# Reading a nanobody interface on an archaeal transcription elongation factor, one swap at a time

The chemical problem at this site is that it wants several things at once. Greasy side chains sit beside acidic ones, with basic residues and small polar serines close by. A binder has to bury hydrophobic surface, answer the negative charge, and avoid putting its own positive charge against the target's.

The target is a transcription elongation factor from the TACK group of archaea, possibly just one domain of it. The binder is a nanobody. Every binding call below rests on interface scores from predicted structures, so the poses and the outcomes are both computed, not measured.

Target sequence: MGRKKRRRTFALKRVKRQSSMFRCPSCQHTSIVIDIDRKAGIARISCINCGLKRTIEVGEEEEQVDVYARFYDSFTEGT

Starting nanobody: DVQLVESGGGLVQPGGSLRLSCAASESISSDYNMAWYRQGPGEQRELVAVILSSGNPLYADSVKGRFTISRDNAKNMVYLLMSNLRPEDTAVYYCNRFWAEPWGQGTQVTVSS

Predicted structure:
Amino acid sequence: MGRKKRRRTFALKRVKRQSSMFRCPSCQHTSIVIDIDRKAGIARISCINCGLKRTIEVGEEEEQVDVYARFYDSFTEGT
Amino acid sequence: DVQLVESGGGLVQPGGSLRLSCAASESISSDYNMAWYRQGPGEQRELVAVILSSGNPLYADSVKGRFTISRDNAKNMVYLLMSNLRPEDTAVYYCNRFWAEPWGQGTQVTVSS
């Protein structure tokens, strides 16, 4: 079995907008909004559908998908 | 650092319309998610609408189809157009970056016949 070829790179401008289209682990709606405050070093996370709300610390290089992954893991642990 | 001043509230009859304005003292970063909230007497502050940095709006189910959030970054403004108002929409309305602090004084909306 051959190894995967690298994906082609195309001249796509970096997308400045980020869609906050994350699934809420509590109510299952795609209604999680993640707001990263680099100055404060935190992310504010809330579901507009069910009102779930969390604040977590963020590293300088973390993006919304990284924050979501940690939030999701922490939400599902300890049950 | 950014100060936000809400305005445009008032007394309106059921079915009426109001446009709320949120003026920032400094530029609102295009990367910020901005939101409107409301707080009725003895209630907790609740999220009403969000306008994402992408420009996409999100709404609580209780206001879908009646409220429209928008932003004008060039003018440092965020707006909430409220239509078909109901008595249960009576509250103090606040504007802020998504769940940030501090909060402004808000603007009172009263829907009553």

Residues are counted straight along each chain, not by an antibody numbering scheme.

In the starting model, the binder's CDR3 did much of the work. Arg97 formed salt bridges with the target's Asp35 and Asp37, although the target's Arg44 was close by. Phe98 covered Val33 and its neighbors, and Trp99 hydrogen-bonded to Ser46 and packed against Lys53. Asn33 in CDR1 hydrogen-bonded to Asp35, Leu52 in CDR2 lay against Ser20 and Val33, and the framework's Leu47 met Ile48.

Each variant below is compared with the reference, meaning the best design so far.

## 1. p.Val50Thr

What was modeled in this case was p.Val50Thr, and it appeared to leave predicted binding to the target unaffected. The reference stayed as it was. Val50, in the binder's CDR2, made only marginal contact with the target's Ile48, and Thr50 did the same. Binder Leu52 picked up contact with Ser19. The likely reason for the flat result is that the two side chains are similar in size and this one had little to do at the interface.

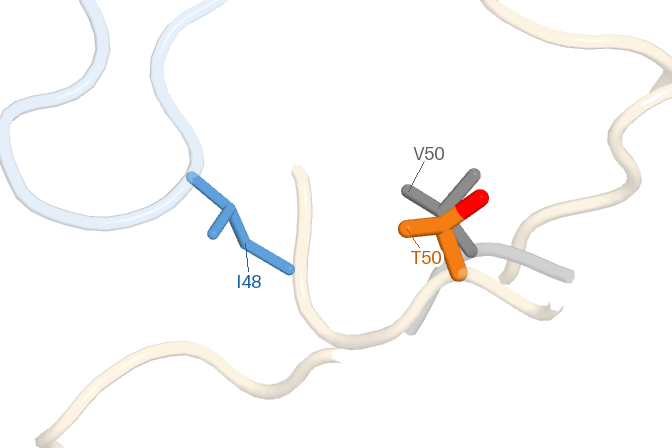
Close-up of p.Val50Thr near the target's Ile48, with the old side chain in gray, the new one in orange and the target in blue. Throughout, dashed lines are the polar contacts of just the one model drawn; only those that persist from model to model count as bonds in the text.

## 2. p.Tyr59Val/Phe98Ile

Honestly, the p.Tyr59Val/Phe98Ile mutant looked like an improvement in the predictions, and it became the reference. At CDR2 position 59, both Tyr and Val only grazed the target's Ile48. In CDR3, Phe98 had spread over Val33, Asp35, Arg44, Ile45 and Ser46, while Ile98 kept just Val33 and Asp35. Binder Asn33 exchanged its hydrogen bond to Asp35 for bonds to Ser19 and the backbone of Ile34. Perhaps the smaller aliphatic side chain at 98 fit better against Val33, but the swaps came together, so neither can claim the gain.

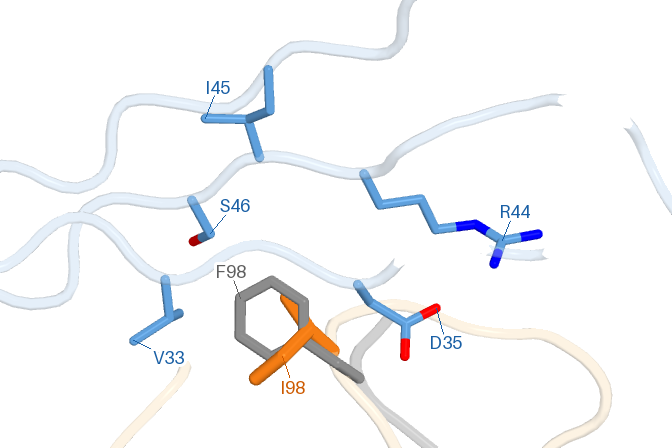
Close-up of p.Phe98Ile with the target's Val33, Asp35, Arg44, Ile45 and Ser46.

## 3. p.Asp31Gln/Leu58Ile

As a result of p.Asp31Gln/Leu58Ile, predicted affinity held, and the reference did not change. Asp31, in the binder's CDR1, had been at the edge of contact with the target's Arg17, and Gln31 had no lasting contact. In CDR2, Leu58 had touched Met21, Ser31 and Ile48; Ile58 kept Met21 and Ile48. Asn33 lost its hydrogen bond to Ser19. The near-tie may reflect how alike Leu and Ile are in size and greasiness, so the main contacts at 58 survived.

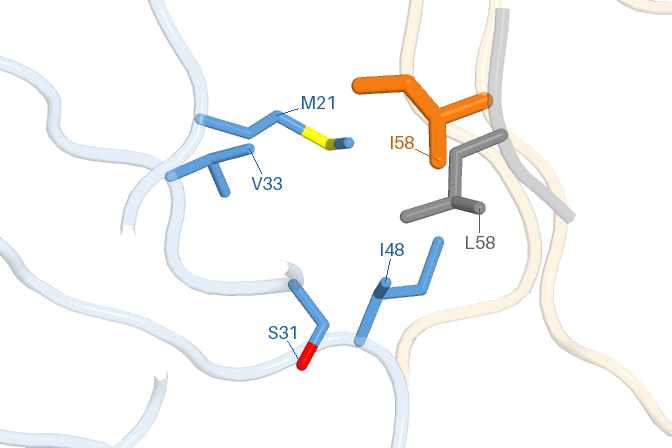
Close-up of p.Leu58Ile with the target's Met21, Ser31, Val33 and Ile48.

## 4. p.Val59Ile

What was modeled in this case was p.Val59Ile, and it appeared to enhance predicted binding to the target. This variant became the reference. Ile59 itself still only skimmed the target's Ile48, but the neighboring binder residue Ala60 now packed there too. Against that, Asn33's hydrogen bond to Ser19 was absent. A plausible reading is that the slightly larger aliphatic side chain helped settle this edge of CDR2 against Ile48, though the direct contact at 59 was too slim to prove it.

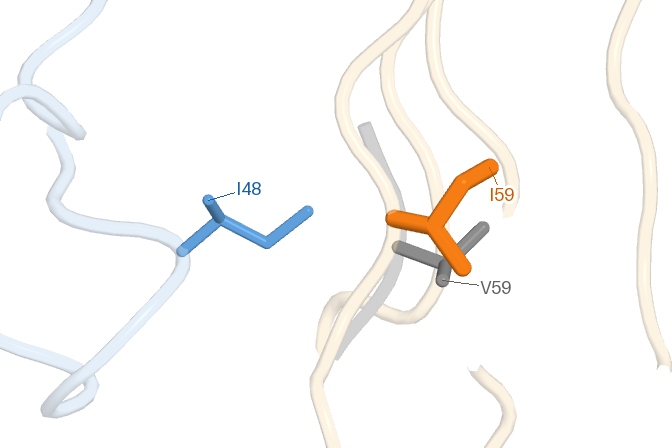
Close-up of p.Val59Ile beside the target's Ile48.

## 5. p.Trp99Ser

Honestly, the p.Trp99Ser mutant looked like a big step backward in the predictions, so the reference was kept. Trp99, in the binder's CDR3, had hydrogen-bonded to the target's Ser46 and packed against Lys53. The model with Ser99 was too uncertain for its contacts to be read. The probable cause is lost size and aromatic surface: serine can hydrogen-bond, but it is far too small to cover Lys53 as tryptophan did.

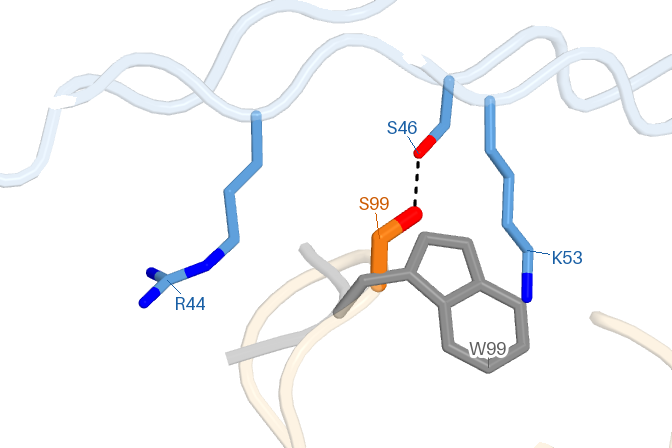
Close-up of p.Trp99Ser with the target's Arg44, Ser46 and Lys53.

## 6. p.Ser30Thr/Tyr32Leu

As a result of p.Ser30Thr/Tyr32Leu, predicted affinity decreased sharply, and the reference stood. Both positions are in the binder's CDR1. Ser30 had made slight contact with the target's Arg17, and Thr30 made none that lasted. Tyr32 had packed against Gln18, whereas Leu32 only brushed Asp35. Elsewhere, Ala60 came away from Ile48, and Arg97 no longer packed against Asp35. Losing the aromatic ring next to Gln18 may have mattered most, but this pair of swaps cannot separate the two positions.

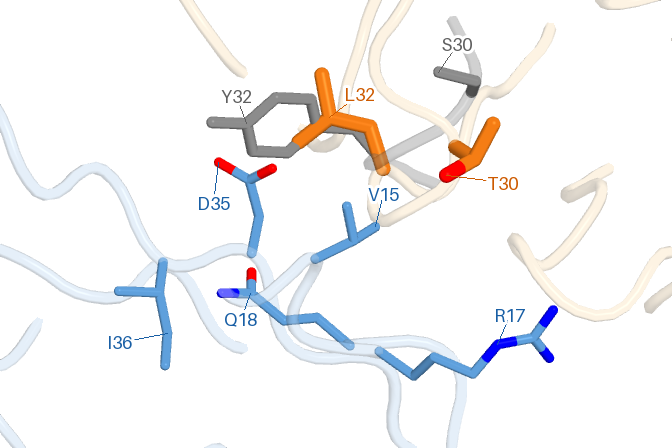
Close-up of p.Ser30Thr/Tyr32Leu with the target's Val15, Arg17, Gln18, Asp35 and Ile36.

## 7. p.Asp31Asn/Trp99Gln

What was modeled in this case was p.Asp31Asn/Trp99Gln, and it appeared to impair predicted binding to the target severely. The reference was retained. Asp31 had packed against the target's Val15 and shared a backbone-to-backbone hydrogen bond with Gln18; Asn31 held neither. Gln99 still lay against Lys53 and added Arg44, but the hydrogen bond to Ser46 was gone. Binder Leu52 also lost Met21. Glutamine lacks tryptophan's broad aromatic surface, which would fit the earlier result at 99, although the swap at 31 may have contributed.

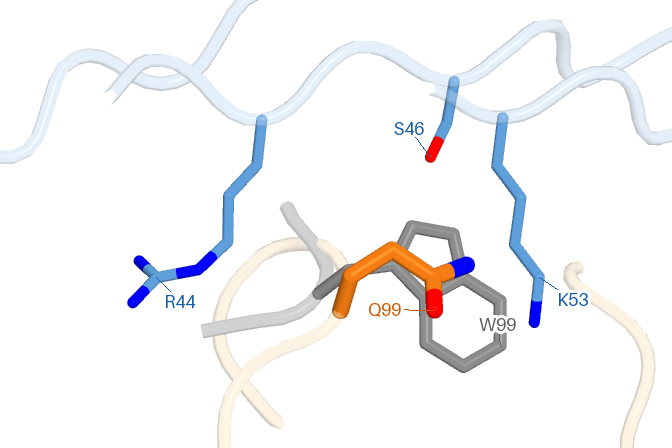
Close-up of p.Trp99Gln with the target's Arg44, Ser46 and Lys53.

## 8. p.Tyr32Arg

Honestly, the p.Tyr32Arg mutant looked like a major step backward in the predictions, and the reference remained in place. The binder's Tyr32 had packed against the target's Gln18. Arg32 only skirted Asp35 and Ile36, even though its positive charge should suit an aspartate. Binder Ser53 gained a hydrogen bond to Ser19, while Arg97 lost its packing on Asp35. With this position now tested alone, the inference is that Tyr32's aromatic contact was worth more than an extra charge here.

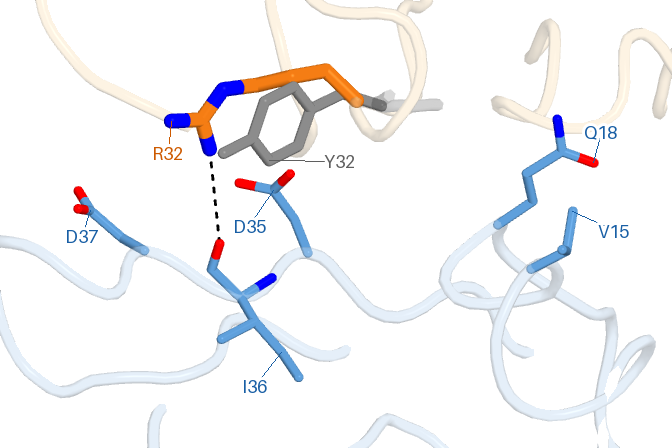
Close-up of p.Tyr32Arg with the target's Val15, Gln18, Asp35, Ile36 and Asp37.

## 9. p.Arg97His

As a result of p.Arg97His, predicted affinity dropped by a wide margin, so the reference was unchanged. Arg97, in the binder's CDR3, had packed against the target's Asp35 and formed a salt bridge with it, despite the like charge of Arg44 nearby. With His97, the placement was too doubtful to assign contacts. Histidine is shorter and often uncharged near neutral pH, so it was probably a poor stand-in for arginine opposite an acidic residue.

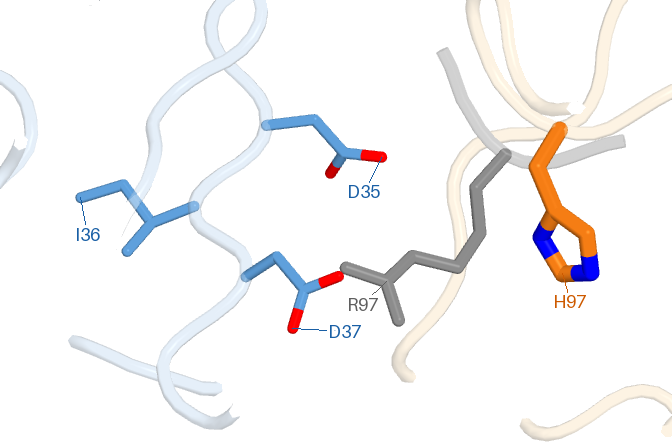
Close-up of p.Arg97His with the target's Asp35, Ile36 and Asp37.

## 10. p.Leu58Trp/Ile98Leu

What was modeled in this case was p.Leu58Trp/Ile98Leu, and it appeared to weaken predicted binding to the target greatly. The reference carried on. Trp58 still reached the target's Met21 and Ile48, but Leu98 kept only Val33 and let go of Asp35. The whole pose shifted: binder Asn33 and Leu52 moved onto Val33 and Trp99 onto Ser46, while Ala60 lost Ile48 and Arg97 lost its packing on Asp35. Trp58's bulk may have forced the shift, but the swap at 98 is tangled up in the same result.

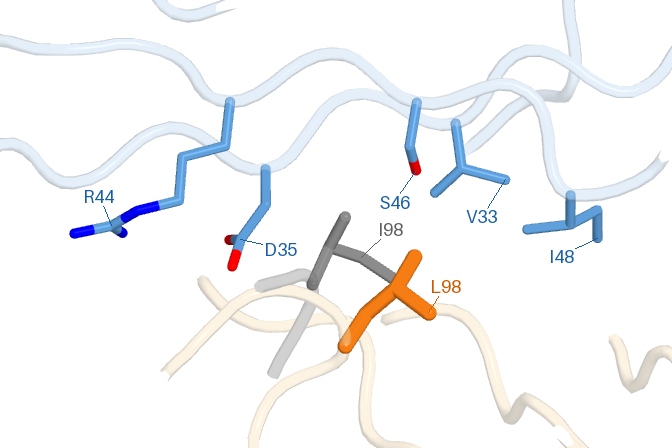
Close-up of p.Ile98Leu with the target's Val33, Asp35, Arg44, Ser46 and Ile48.

## 11. p.Arg97Asn/Ile98Lys

Honestly, the p.Arg97Asn/Ile98Lys mutant looked like a heavy loss in the predictions, and the reference held its place. Arg97 had supplied the salt bridge to the target's Asp35, and Ile98 had packed against Val33 and Asp35. Neither new side chain was placed reliably enough to describe its contacts. Asparagine carries no charge to pair with Asp35, which is a likely part of the problem. Lys98 also put a charge where a greasy side chain had met Val33, and the two effects cannot be told apart.

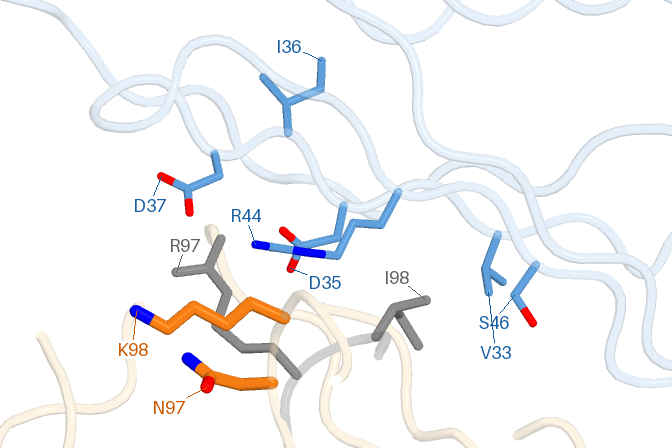
Close-up of p.Arg97Asn/Ile98Lys, laid onto the earlier design's pose, with the target's Val33, Asp35, Ile36, Asp37, Arg44 and Ser46.

## 12. p.Asp31Gly

As a result of p.Asp31Gly, predicted affinity increased, and this variant became the reference. On paper the swap gave contacts away. The binder's Asp31 had packed against the target's Val15 and shared a backbone hydrogen bond with Gln18, whereas Gly31 only grazed Lys16, Arg17 and Gln18. Removing an acidic side chain near Lys16 and Arg17 would not obviously help either. The contacts do not explain the gain; the extra backbone freedom of glycine is one possibility, and no more than that.

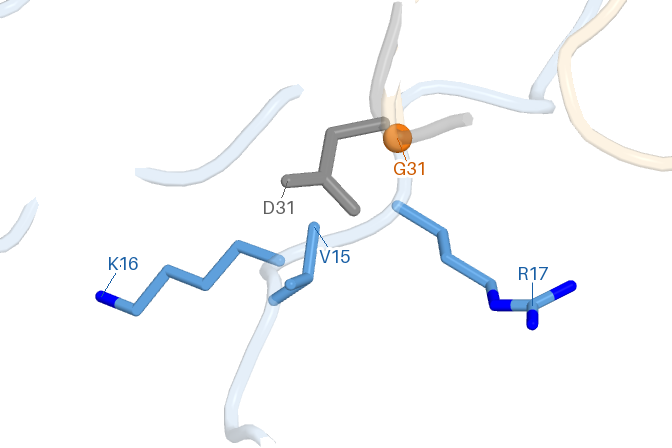
Close-up of p.Asp31Gly with the target's Val15, Lys16 and Arg17.

## 13. p.Leu58Asn/Ile59Val

What was modeled in this case was p.Leu58Asn/Ile59Val, and it appeared to enhance predicted binding to the target. It was taken forward as the reference. Asn58 kept the contacts Leu58 had made with the target's Met21 and Ile48, and Val59, like Ile59, barely met Ile48. Ala60 lost Ile48, but binder Asn33 regained its hydrogen bond to Ser19, Leu52 packed against Ser20, and Arg97 added a hydrogen bond to the backbone of Ile36. Those added polar contacts may account for the gain, which belongs to the pair and not to either swap.

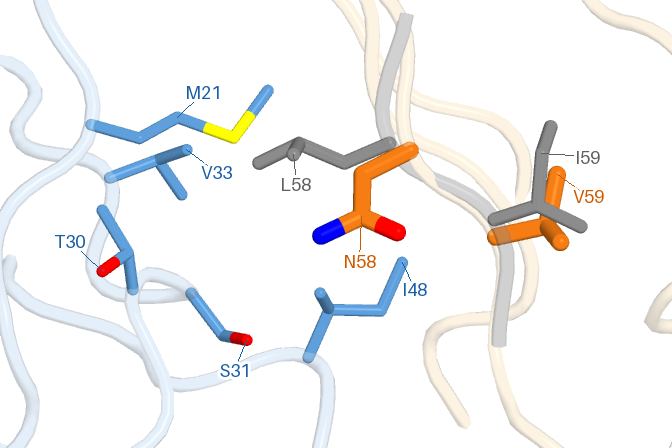
Close-up of p.Leu58Asn/Ile59Val with the target's Met21, Thr30, Ser31, Val33 and Ile48.

## 14. p.Asn33Pro/Ile98Phe

Honestly, the p.Asn33Pro/Ile98Phe mutant looked like a large step backward in the predictions, leaving the reference as it was. The binder's Asn33 had hydrogen-bonded to the target's Ser19 and to the backbone of Ile34. Pro33 packed against Val33 and Asp35 instead. Phe98 touched more than Ile98 had, adding Arg44 and Ser46 to Val33 and Asp35, so extra contact did not rescue the variant. Proline's side chain cannot hydrogen-bond, which probably hurt, but Phe98 may share the blame.

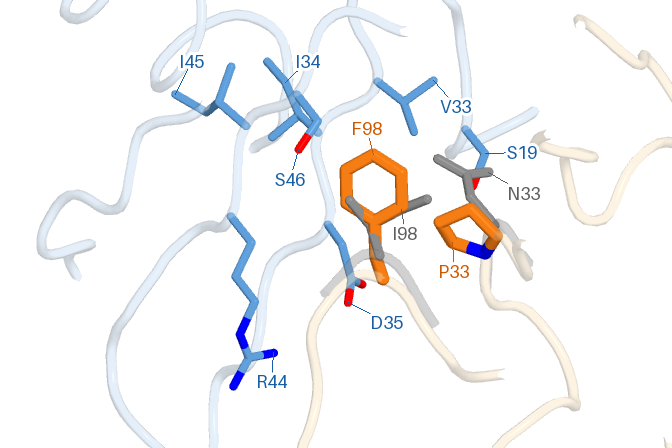
Close-up of p.Asn33Pro/Ile98Phe with the target's Ser19, Val33, Ile34, Asp35, Arg44, Ile45 and Ser46.

## 15. p.Leu52Asn

As a result of p.Leu52Asn, predicted affinity fell steeply, and the reference was not replaced. Leu52, in the binder's CDR2, had packed against the target's Ser20 and Met21. Asn52 made only faint contact with Gln18 and Ser20. Other contacts went too: Asn33 lost Ser19, Asn58 lost Ile48, and Arg97 lost its bond to the Ile36 backbone. The swap was made alone, and the simplest inference is that a polar side chain was a poor replacement for a greasy one beside Met21.

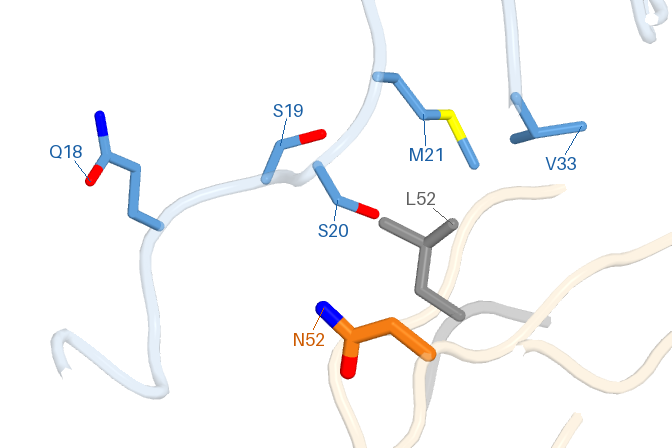
Close-up of p.Leu52Asn with the target's Gln18, Ser19, Ser20, Met21 and Val33.

## 16. p.Asn33Ser/Leu52His

What was modeled in this case was p.Asn33Ser/Leu52His, and it appeared to impair predicted binding to the target badly. The reference was kept. The binder settled into a different pose. There, Ser33 hydrogen-bonded to the target's Asp35 through both its backbone and its side chain, and His52 hydrogen-bonded to Asp35, Gln64 and the backbone of Ile34. That is plenty of polar contact, yet Leu52's packing on Ser20 and Met21 was gone. Its loss may have outweighed the new bonds, though Ser33 changed at the same time.

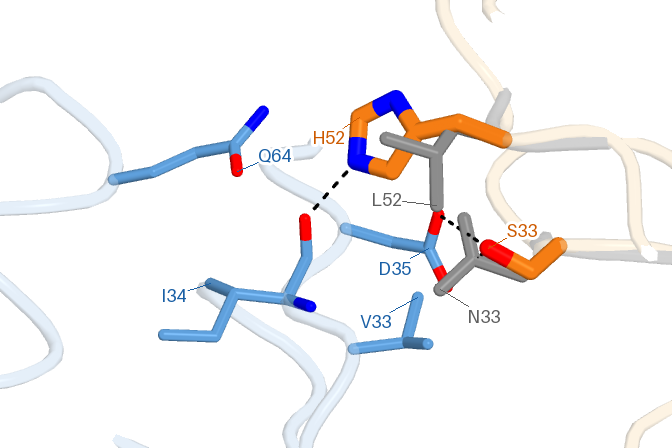
Close-up of p.Asn33Ser/Leu52His, with the old binder laid onto the new pose, and the target's Val33, Ile34, Asp35 and Gln64.

## 17. p.Leu52Glu/Ile98Tyr

Honestly, the p.Leu52Glu/Ile98Tyr mutant looked like a severe setback in the predictions, and the reference survived unchanged. The binder's Leu52 had packed against the target's Ser20 and Met21, and Ile98 against Val33 and Asp35. Neither Glu52 nor Tyr98 could be positioned with any certainty. A charged side chain in place of the greasy one next to Met21 is a reasonable suspect, but the larger, more polar Tyr98 came with it.

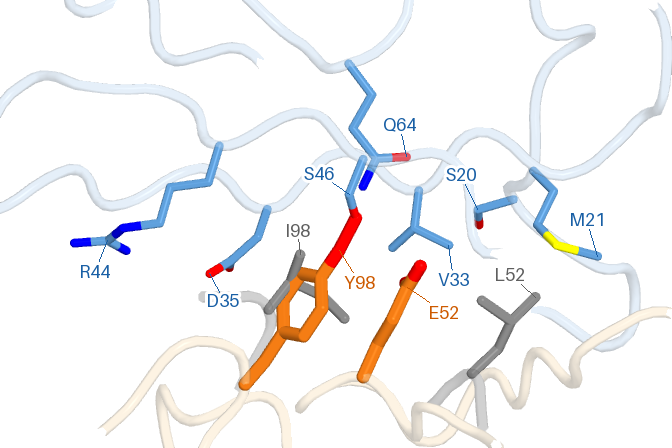
Close-up of p.Leu52Glu/Ile98Tyr with the target's Ser20, Met21, Val33, Asp35, Arg44, Ser46 and Gln64.

## The design that came out on top

The best design overall was the variant from trial 13. Relative to the start, it carried p.Asp31Gly/Leu58Asn/Tyr59Val/Phe98Ile, and it was predicted to bind far better. Its modeled interface was a confident one, but whether it binds in reality is unknown.

Final nanobody: DVQLVESGGGLVQPGGSLRLSCAASESISSGYNMAWYRQGPGEQRELVAVILSSGNPNVADSVKGRFTISRDNAKNMVYLLMSNLRPEDTAVYYCNRIWAEPWGQGTQVTVSS

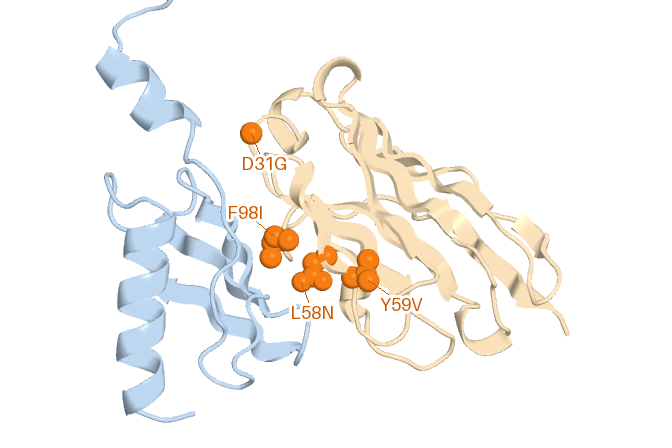
The whole final complex, with the target in pale blue, the binder in pale orange, and the side chains that differ from the start shown as orange spheres.

## What this target wants from a binder

The predictions favor arginine at binder position 97, where it can pair with the target's Asp35. His97 alone was a heavy loss, and Asn97 fared no better in company with Lys98. They also favor tryptophan at 99, which covers Lys53 and hydrogen-bonds to Ser46: Ser99 failed alone, and Gln99 failed alongside a change at 31.

Position 52 calls for a greasy side chain against Ser20 and Met21. Asn52 alone was costly, and His52 and Glu52 did no better in pairs. Tyrosine is favored at 32, since Leu32, in a pair, and Arg32, alone, both went with large drops. At 33, asparagine's hydrogen bonds to Ser19 and the Ile34 backbone look worth keeping, though Pro33 and Ser33 were only tried with other swaps.

Isoleucine is the best-supported choice at 98, against Val33 and Asp35, but every change there came with another. Position 58 tolerated Leu, Ile and Asn, all of which kept Met21 and Ile48; Trp58 appeared only in a poor pair. Small aliphatics suit 59, with no clear verdict between Val and Ile. Glycine helped at 31 for reasons the contacts leave open, and 50 accepted Val or Thr in the early design.

What to avoid, on these predictions, is losing the positive charge facing Asp35, putting polar or charged groups in the greasy spot by Met21, and trimming the aromatics at 32 and 99. Nor should contacts simply be counted: several variants gained some and were still predicted to bind far worse.